Side-chain replacements in a minibinder against a CIA30 domain-containing protein

The target is the NADH:ubiquinone oxidoreductase intermediate-associated protein 30 (CIA30) domain-containing protein from Pseudomonadota.

Target sequence: MWTKALILTATQTLLLGGVMATAEPFETFETAPETRWSYVADTVMGGVSTGNVQFIREGQTTFARLEGTVSTENNGGFIQFRRALPDAADADAQGLRLRVRGNGQTYFVHLRTTGTRLPWQYYQARFETSGEWREIRIPFAAFERSGRLLRKTVRSEALTSVGIVAYGRDHSAQVDVSEIAFY

Starting binder sequence: QSFSEKLEELIELLEQQVDYLSRMINAMENGSPDDEQAKVLKEMFSLEEFKAAKEELKEKIEELKQ

The two are predicted to dock like this:
Amino acid sequence: MWTKALILTATQTLLLGGVMATAEPFETFETAPETRWSYVADTVMGGVSTGNVQFIREGQTTFARLEGTVSTENNGGFIQFRRALPDAADADAQGLRLRVRGNGQTYFVHLRTTGTRLPWQYYQARFETSGEWREIRIPFAAFERSGRLLRKTVRSEALTSVGIVAYGRDHSAQVDVSEIAFY
Amino acid sequence: QSFSEKLEELIELLEQQVDYLSRMINAMENGSPDDEQAKVLKEMFSLEEFKAAKEELKEKIEELKQ
Repeated sequence: MWTKALILTATQTLLLGGVMATAEPFETFETAPETRWSYVADTVMGGVSTGNVQFIREGQTTFARLEGTVSTENNGGFIQFRRALPDAADADAQGLRLRVRGNGQTYFVHLRTTGTRLPWQYYQARFETSGEWREIRIPFAAFERSGRLLRKTVRSEALTSVGIVAYGRDHSAQVDVSEIAFY
Repeated sequence: QSFSEKLEELIELLEQQVDYLSRMINAMENGSPDDEQAKVLKEMFSLEEFKAAKEELKEKIEELKQ
């Protein structure tokens, strides 16, 4: 009886490994991502960086592409795209899982919480890119607060938004993101 | 670096933050309806919290200069 044997095997697999590795992404860019994601540049504070975000389908993969020119002139130095997290994460979530590729530059994830209220308040973690899609995992413990008035660590249940950011130096940005999940 | 130099650097940082808040407050209050950057600012931040923070920073700057 195929179905009975498969059920037993799947049950054991779920208990031993699959539960932690297969958290469903909250973002796949498949349906109307422009209604959730907004592009933001340092021009909001007088910077001169340029860029955009595009939502792209290549075959069966949907993704966002952040691209542009980051300039630190006029005390600027960023372009980003970000979305709200209206439901936040479960309190026992461990971090973020992303699928990314890019032009070999370093990029950042910015997290905002109920405790981050000013433009310079966030939690930041970096990630590297290559020309190939890869999965990265960034534990909440690896995020660094932007200032000492914030809680030292991110609380997953307090998250309010997530951003993908090109930041901190003059460079040409190109980073693609196809999945974002908690894990 | 001397204490006086560190204090001057702190004051300059706080003055820059007041300038950033002033620019963003102006964009949120007086920006064109078509300005997507101003629209995103209104979605991300509270205008009232920016105004309160700006006043708190200005008070701190005055305290440090005395």

Every structure and outcome described here is a computed prediction, and none rests on a binding measurement.

(1) M44R ranks far worse than the starting design, which remains the reference. Met44, in the binder's second helix, lies against target Arg82, and the mutant cannot be placed on the target with confidence. A plausible cause is that arginine brings a like charge to a spot where neutral methionine could rest against the target's side chain.

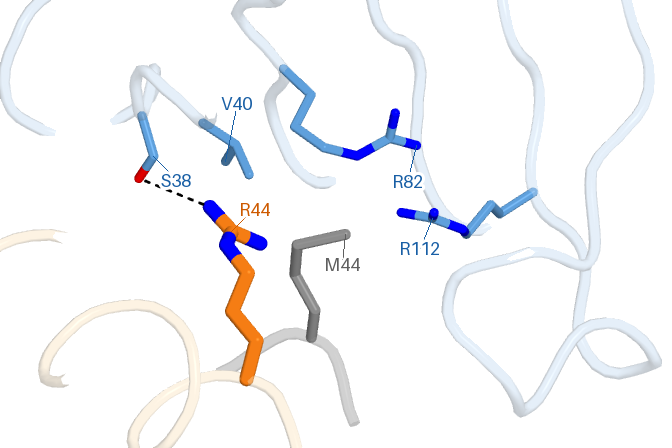
M44R near target Arg82 and Arg112, with the old side chain in gray, the new one in orange and target residues in blue. Throughout, dashed lines are the polar contacts of just the one model drawn; the description keeps to bonds found in a majority of the models.

(2) With L21Y/F50R, predicted binding is much weaker, and neither replacement is kept. In the reference, binder Leu21 (first helix) touches target Pro119 and Trp120, while binder Phe50 (third helix) covers target Leu118 and Pro119. No reliable complex emerges. Both changes add polarity against one hydrophobic loop, but this mutant cannot separate their effects.

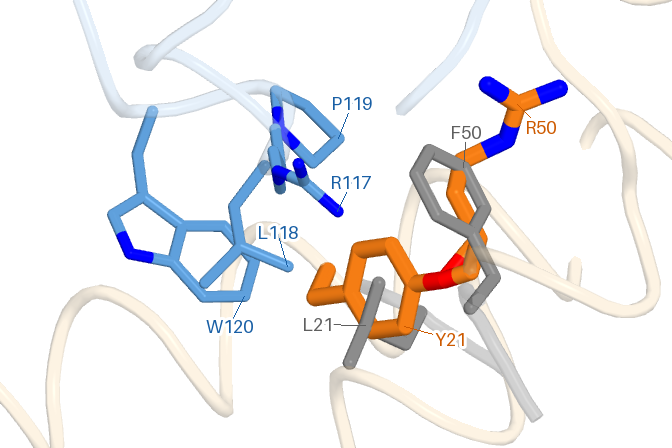
L21Y/F50R with target Arg117, Leu118, Pro119 and Trp120.

(3) F50R alone also ranks far worse and is discarded. The binding mode is again uncertain, so this replacement suffices for an effect like that of mutant 2. Arginine probably suits the nonpolar target Leu118 and Pro119 poorly, and target Arg117 nearby may repel it.

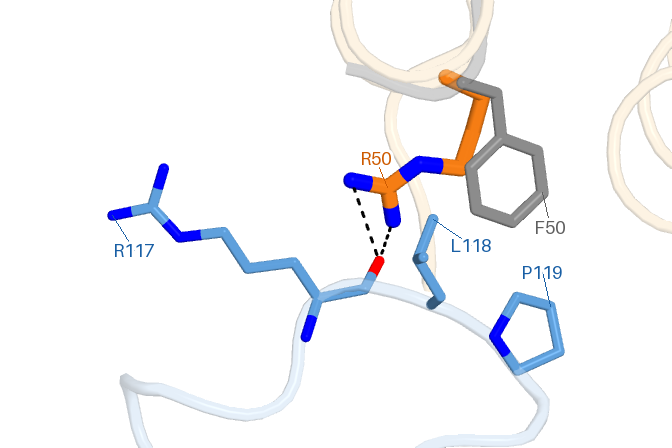
F50R with target Arg117, Leu118 and Pro119.

(4) Predicted affinity falls with Y20F/E49M, leaving the reference unchanged. In the binder's first helix, Phe20 still touches target Met45 and adds Pro119 and Trp120, but lacks the tyrosine's hydrogen bond to the target Asn75 backbone. In the third helix, Met49 stays against target Arg117 without the glutamate's salt bridge. Binder Met24 also loses target Met45. The added packing apparently fails to offset these losses, whose separate costs are unknown.

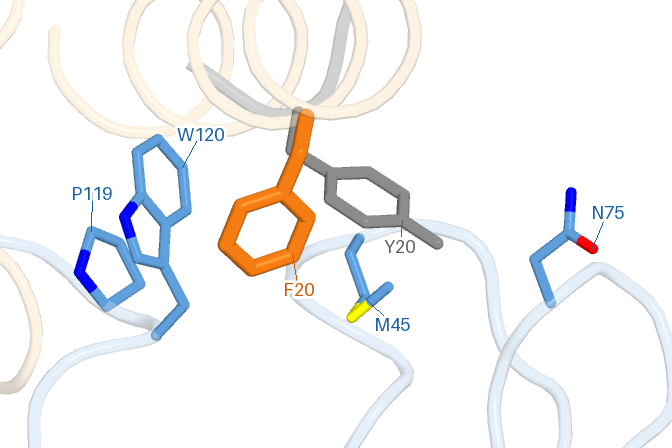
Y20F with target Met45, Asn75, Pro119 and Trp120.

(5) M24V ranks worse and is dropped. From the binder's first helix, Met24 reaches target Val44, Met45 and Pro119, whereas valine only grazes the first two. Binder Tyr20, Ala27 and Pro33 pick up contacts, but Tyr20 loses its hydrogen bond to target Asn75, and binder Glu49 its packing against target Arg117. Valine seems too short to span the two hydrophobic patches.

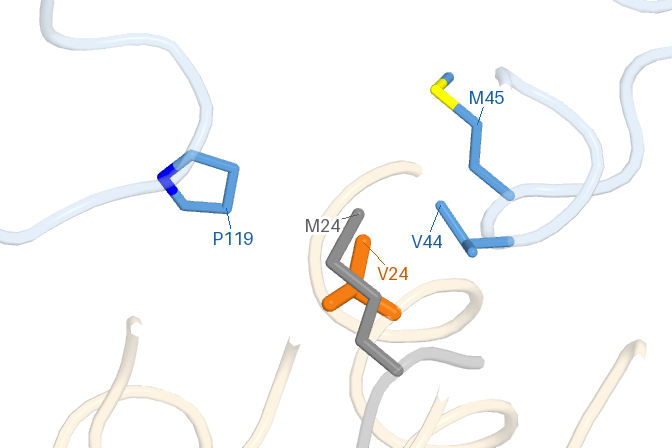
M24V with target Val44, Met45 and Pro119.

(6) For Y20W, predicted affinity rises, and this mutant becomes the reference. Binder Trp20 retains the contact with target Met45 and the hydrogen bond to the Asn75 backbone, and additionally reaches target Trp120. The indole likely helps by offering a broader ring while still supplying a hydrogen-bond donor, which phenylalanine lacks. Elsewhere, binder Arg23 gains target Gly46, and binder Gln37 trades a hydrogen bond to the target Tyr39 backbone for one to Thr43.

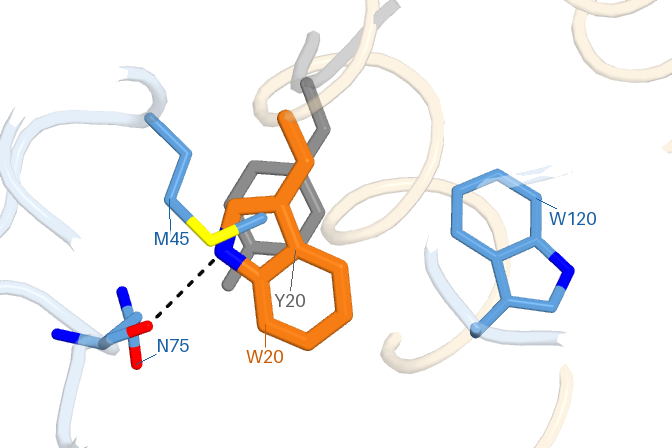
Y20W with target Met45, Asn75 and Trp120.

(7) Q17R/R23H ranks better and is carried forward with Y20W as the new reference. Both positions lie in the binder's first helix and keep their partners: target Trp120 for residue 17, and target Met45 and Gly46 for residue 23. The contacts therefore do not explain the gain. Arginine can interact favorably with an indole ring, but neither replacement can be credited individually.

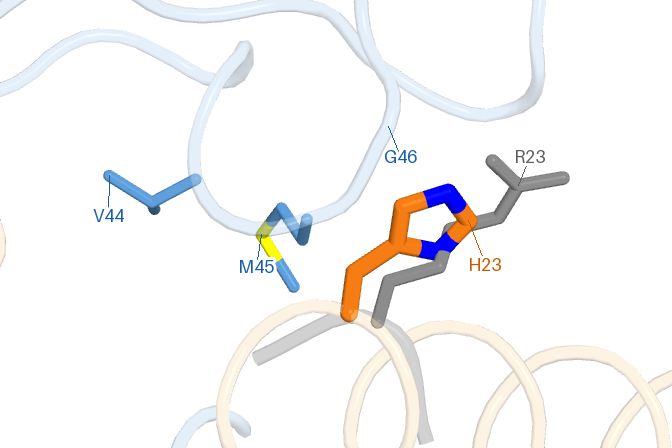
R23H with target Val44, Met45 and Gly46.

(8) Q37E/E49W makes predicted binding much weaker and is not adopted. Gln37, in the binder's second helix, touches target Val40 and Val44 and hydrogen-bonds to target Thr43 and the Ala41 backbone. Binder Glu49 pairs with target Arg117. The mutant has no dependable modelled placement. Glutamate lacks glutamine's amide donor and tryptophan cannot form a salt bridge, so either change could be responsible.

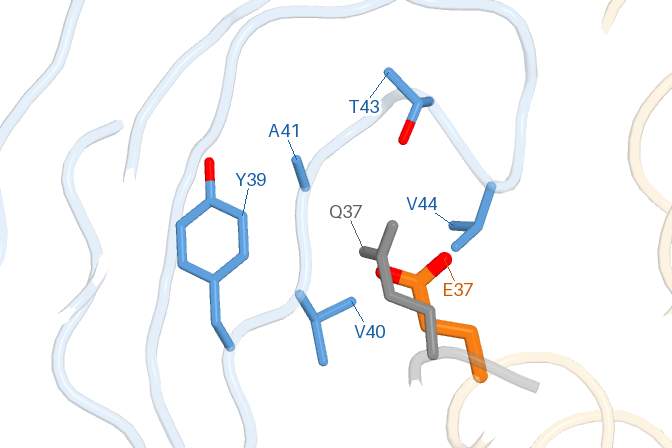
Q37E with target Tyr39, Val40, Ala41, Thr43 and Val44.

(9) R17K/L21Y ranks far worse, and the reference stands. Binder Lys17 only brushes target Trp120, and binder Tyr21 keeps Trp120 but loses Pro119. In the binder's third helix, Ala53 and Leu57 also lose target Leu118 and Trp120, respectively. The larger tyrosine may push this loop away from the binder, although the lysine could contribute too.

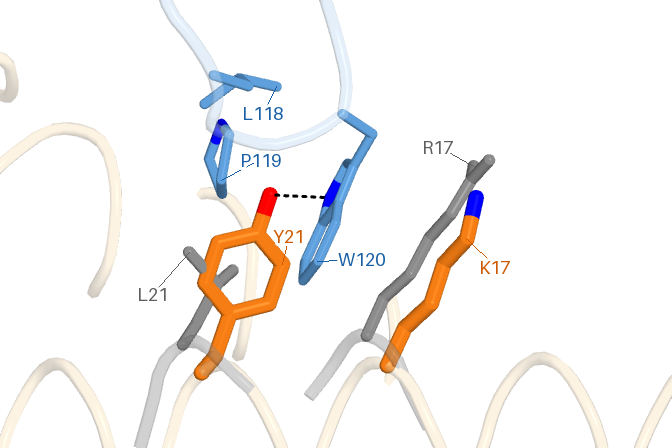
R17K/L21Y with target Leu118, Pro119 and Trp120.

(10) F50L/A53V leaves predicted affinity about the same and is not retained. Binder Leu50 holds target Pro119 but gives up Leu118, while binder Val53 touches Leu118, as alanine did, and adds Trp120. Binder Pro33 gains target Val44, and binder Gln37 loses its hydrogen bond to target Thr43. In this combination, position 50 tolerates a smaller side chain, presumably because it remains hydrophobic.

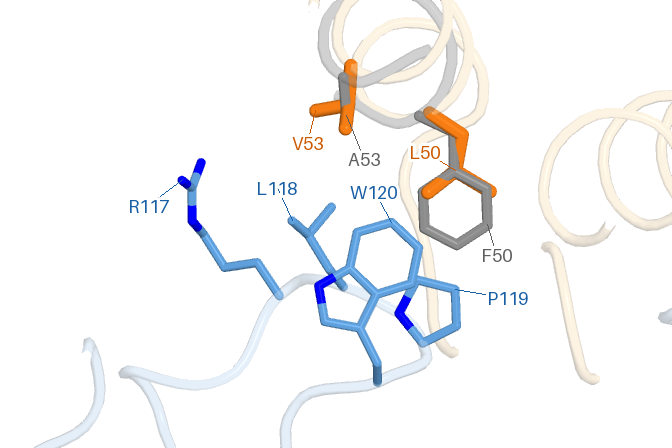
F50L/A53V with target Arg117, Leu118, Pro119 and Trp120.

(11) L14N ranks about level with the reference, which is kept. Neither leucine nor asparagine at this position in the binder's first helix makes lasting contact with the target, which probably accounts for the indifference to polarity.

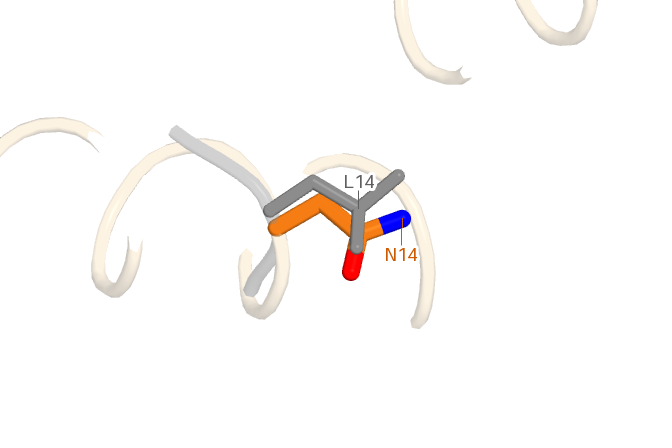
L14N, with no target residue close enough to be drawn.

(12) With K42R/A53V, predicted binding is essentially unchanged, and the reference stays. Position 42, in the binder's second helix, keeps its charge and engages the target with neither side chain. Binder Val53 again adds target Trp120. Binder Pro33 gains target Thr43 and Val44, while binder Gln37 loses its hydrogen bond to Thr43, with no evident net benefit.

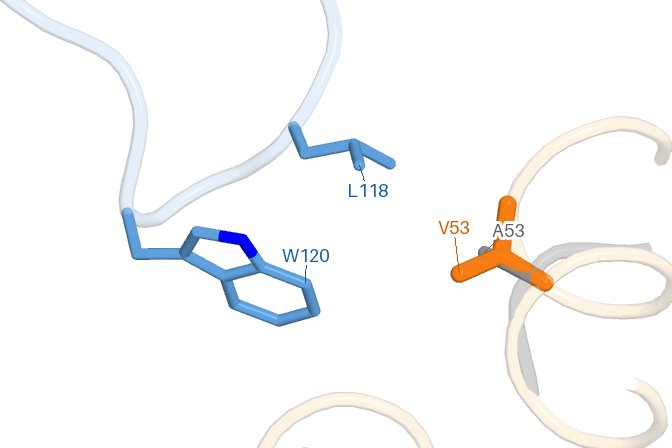
A53V with target Leu118 and Trp120.

(13) Predicted affinity falls for L21I/M44A, so both replacements are set aside. Binder Ile21 keeps target Trp120 but loses Pro119, and binder Ala44 no longer reaches target Arg82. Binder Trp20 also loses target Trp120, although binder Pro33 gains target Thr43 and Val44. Isoleucine's different branching and alanine's short reach may each loosen the fit, in unknown proportions.

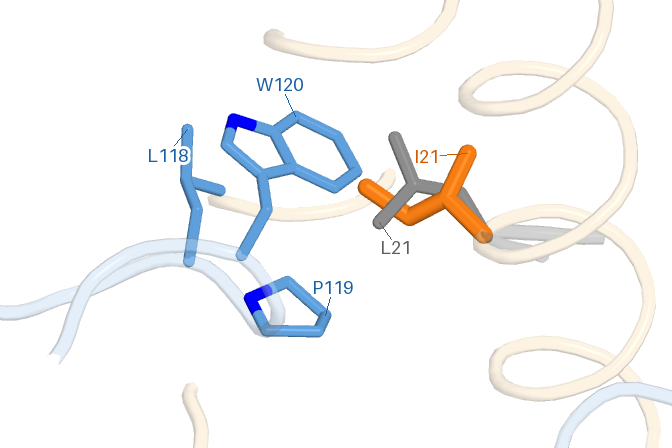
L21I with target Leu118, Pro119 and Trp120.

(14) F3L/L7I makes no appreciable difference to the ranking and is not taken up. Both sites lie early in the binder's first helix, remain hydrophobic and have no persistent target partner before or after. Binder Trp20 loses its packing against target Asn75, without apparent cost.

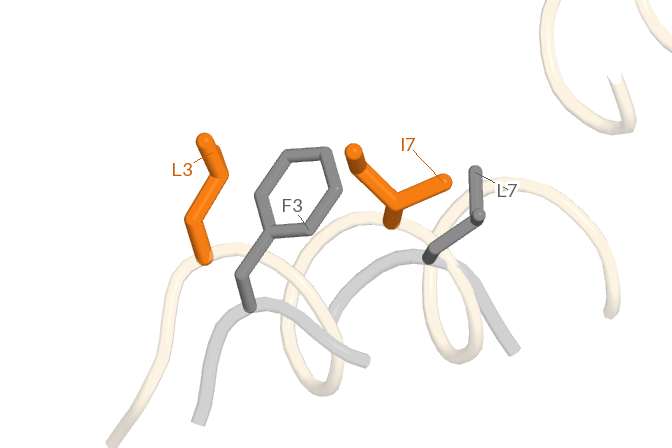
F3L/L7I, with no target residue near enough to be shown.

(15) A53V alone ranks about the same as the reference, and alanine is retained. Binder Val53 touches target Leu118 and Trp120, as in mutants 10 and 12. There appears to be room for a slightly larger nonpolar side chain, but the extra contact brings no predicted gain.

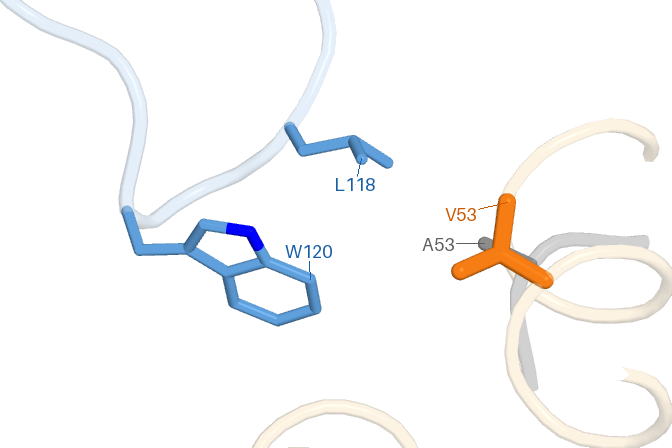
A53V beside target Leu118 and Trp120.

(16) For L41N/E49D, predicted binding is much weaker, and the pair is rejected. Leu41, in the binder's second helix, rests on target Val44, a contact that asparagine fails to maintain. Binder Asp49 preserves the salt bridge to target Arg117. The lost hydrophobic contact is thus the likelier cause, though an effect of the shorter acid is not excluded.

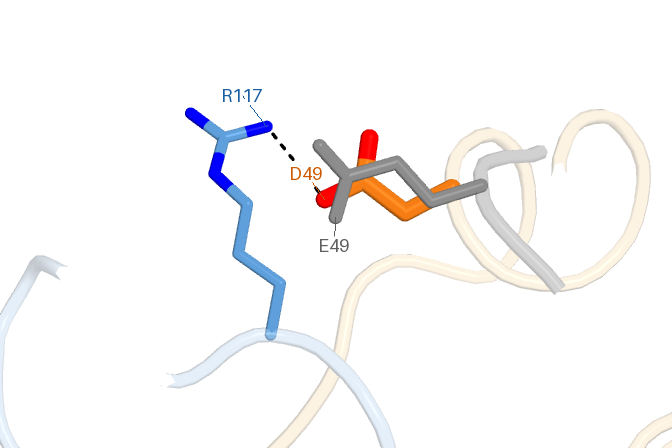
E49D with target Arg117.

The best design overall is mutant 7, which carries Q17R/Y20W/R23H. It ranks far better than the starting design, and its interface is predicted with confidence.

Final binder sequence: QSFSEKLEELIELLEQRVDWLSHMINAMENGSPDDEQAKVLKEMFSLEEFKAAKEELKEKIEELKQ

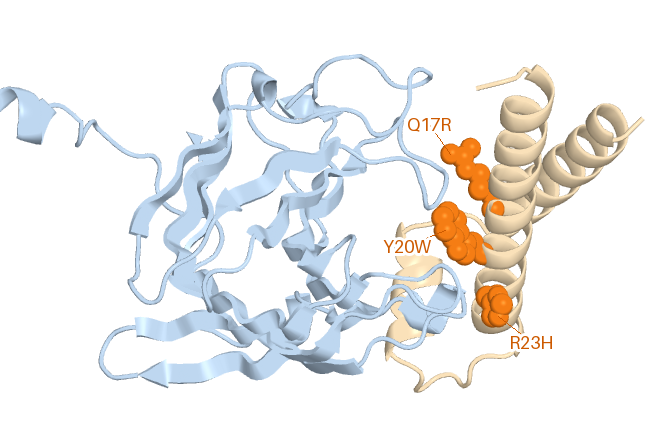
The final complex, with the target in pale blue, the binder in pale orange and side chains that differ from the start as orange spheres.

The predictions favor a binder that covers two largely hydrophobic patches of the target, Val44–Met45 and the Leu118–Pro119–Trp120 loop. Binder Trp20 and Met24 span both, and single replacements support a large aromatic hydrogen-bond donor at 20 and a long nonpolar side chain at 24. Binder Leu21, Phe45, Phe50, Ala53 and Leu57 surround the loop, and Leu41 rests on target Val44. Position 50 appears to need a hydrophobic residue, while 53 accepts alanine or valine. Binder Arg17 and His23 are favored as a pair.

The preferred design also keeps neutral Met44 against target Arg82, and polar links from binder Gln37 to target Ala41 and Thr43, from binder Gln16 and Trp20 to target Asn75, and from binder Glu49 to target Arg117. The evidence for binder Leu21, Gln37, Leu41 and Glu49 comes only from double mutants, and Gln16, Phe45 and Leu57 are never varied.

The predictions argue most clearly against arginine at binder positions 44 and 50, both near target arginines, and against shortening Met24 to valine. With less certainty, they disfavor tyrosine or isoleucine at 21, asparagine at 41, and removal of the amide at 37 or the charge at 49. The changes tried away from the interface, at binder positions 3, 7, 14 and 42, offer no predicted advantage.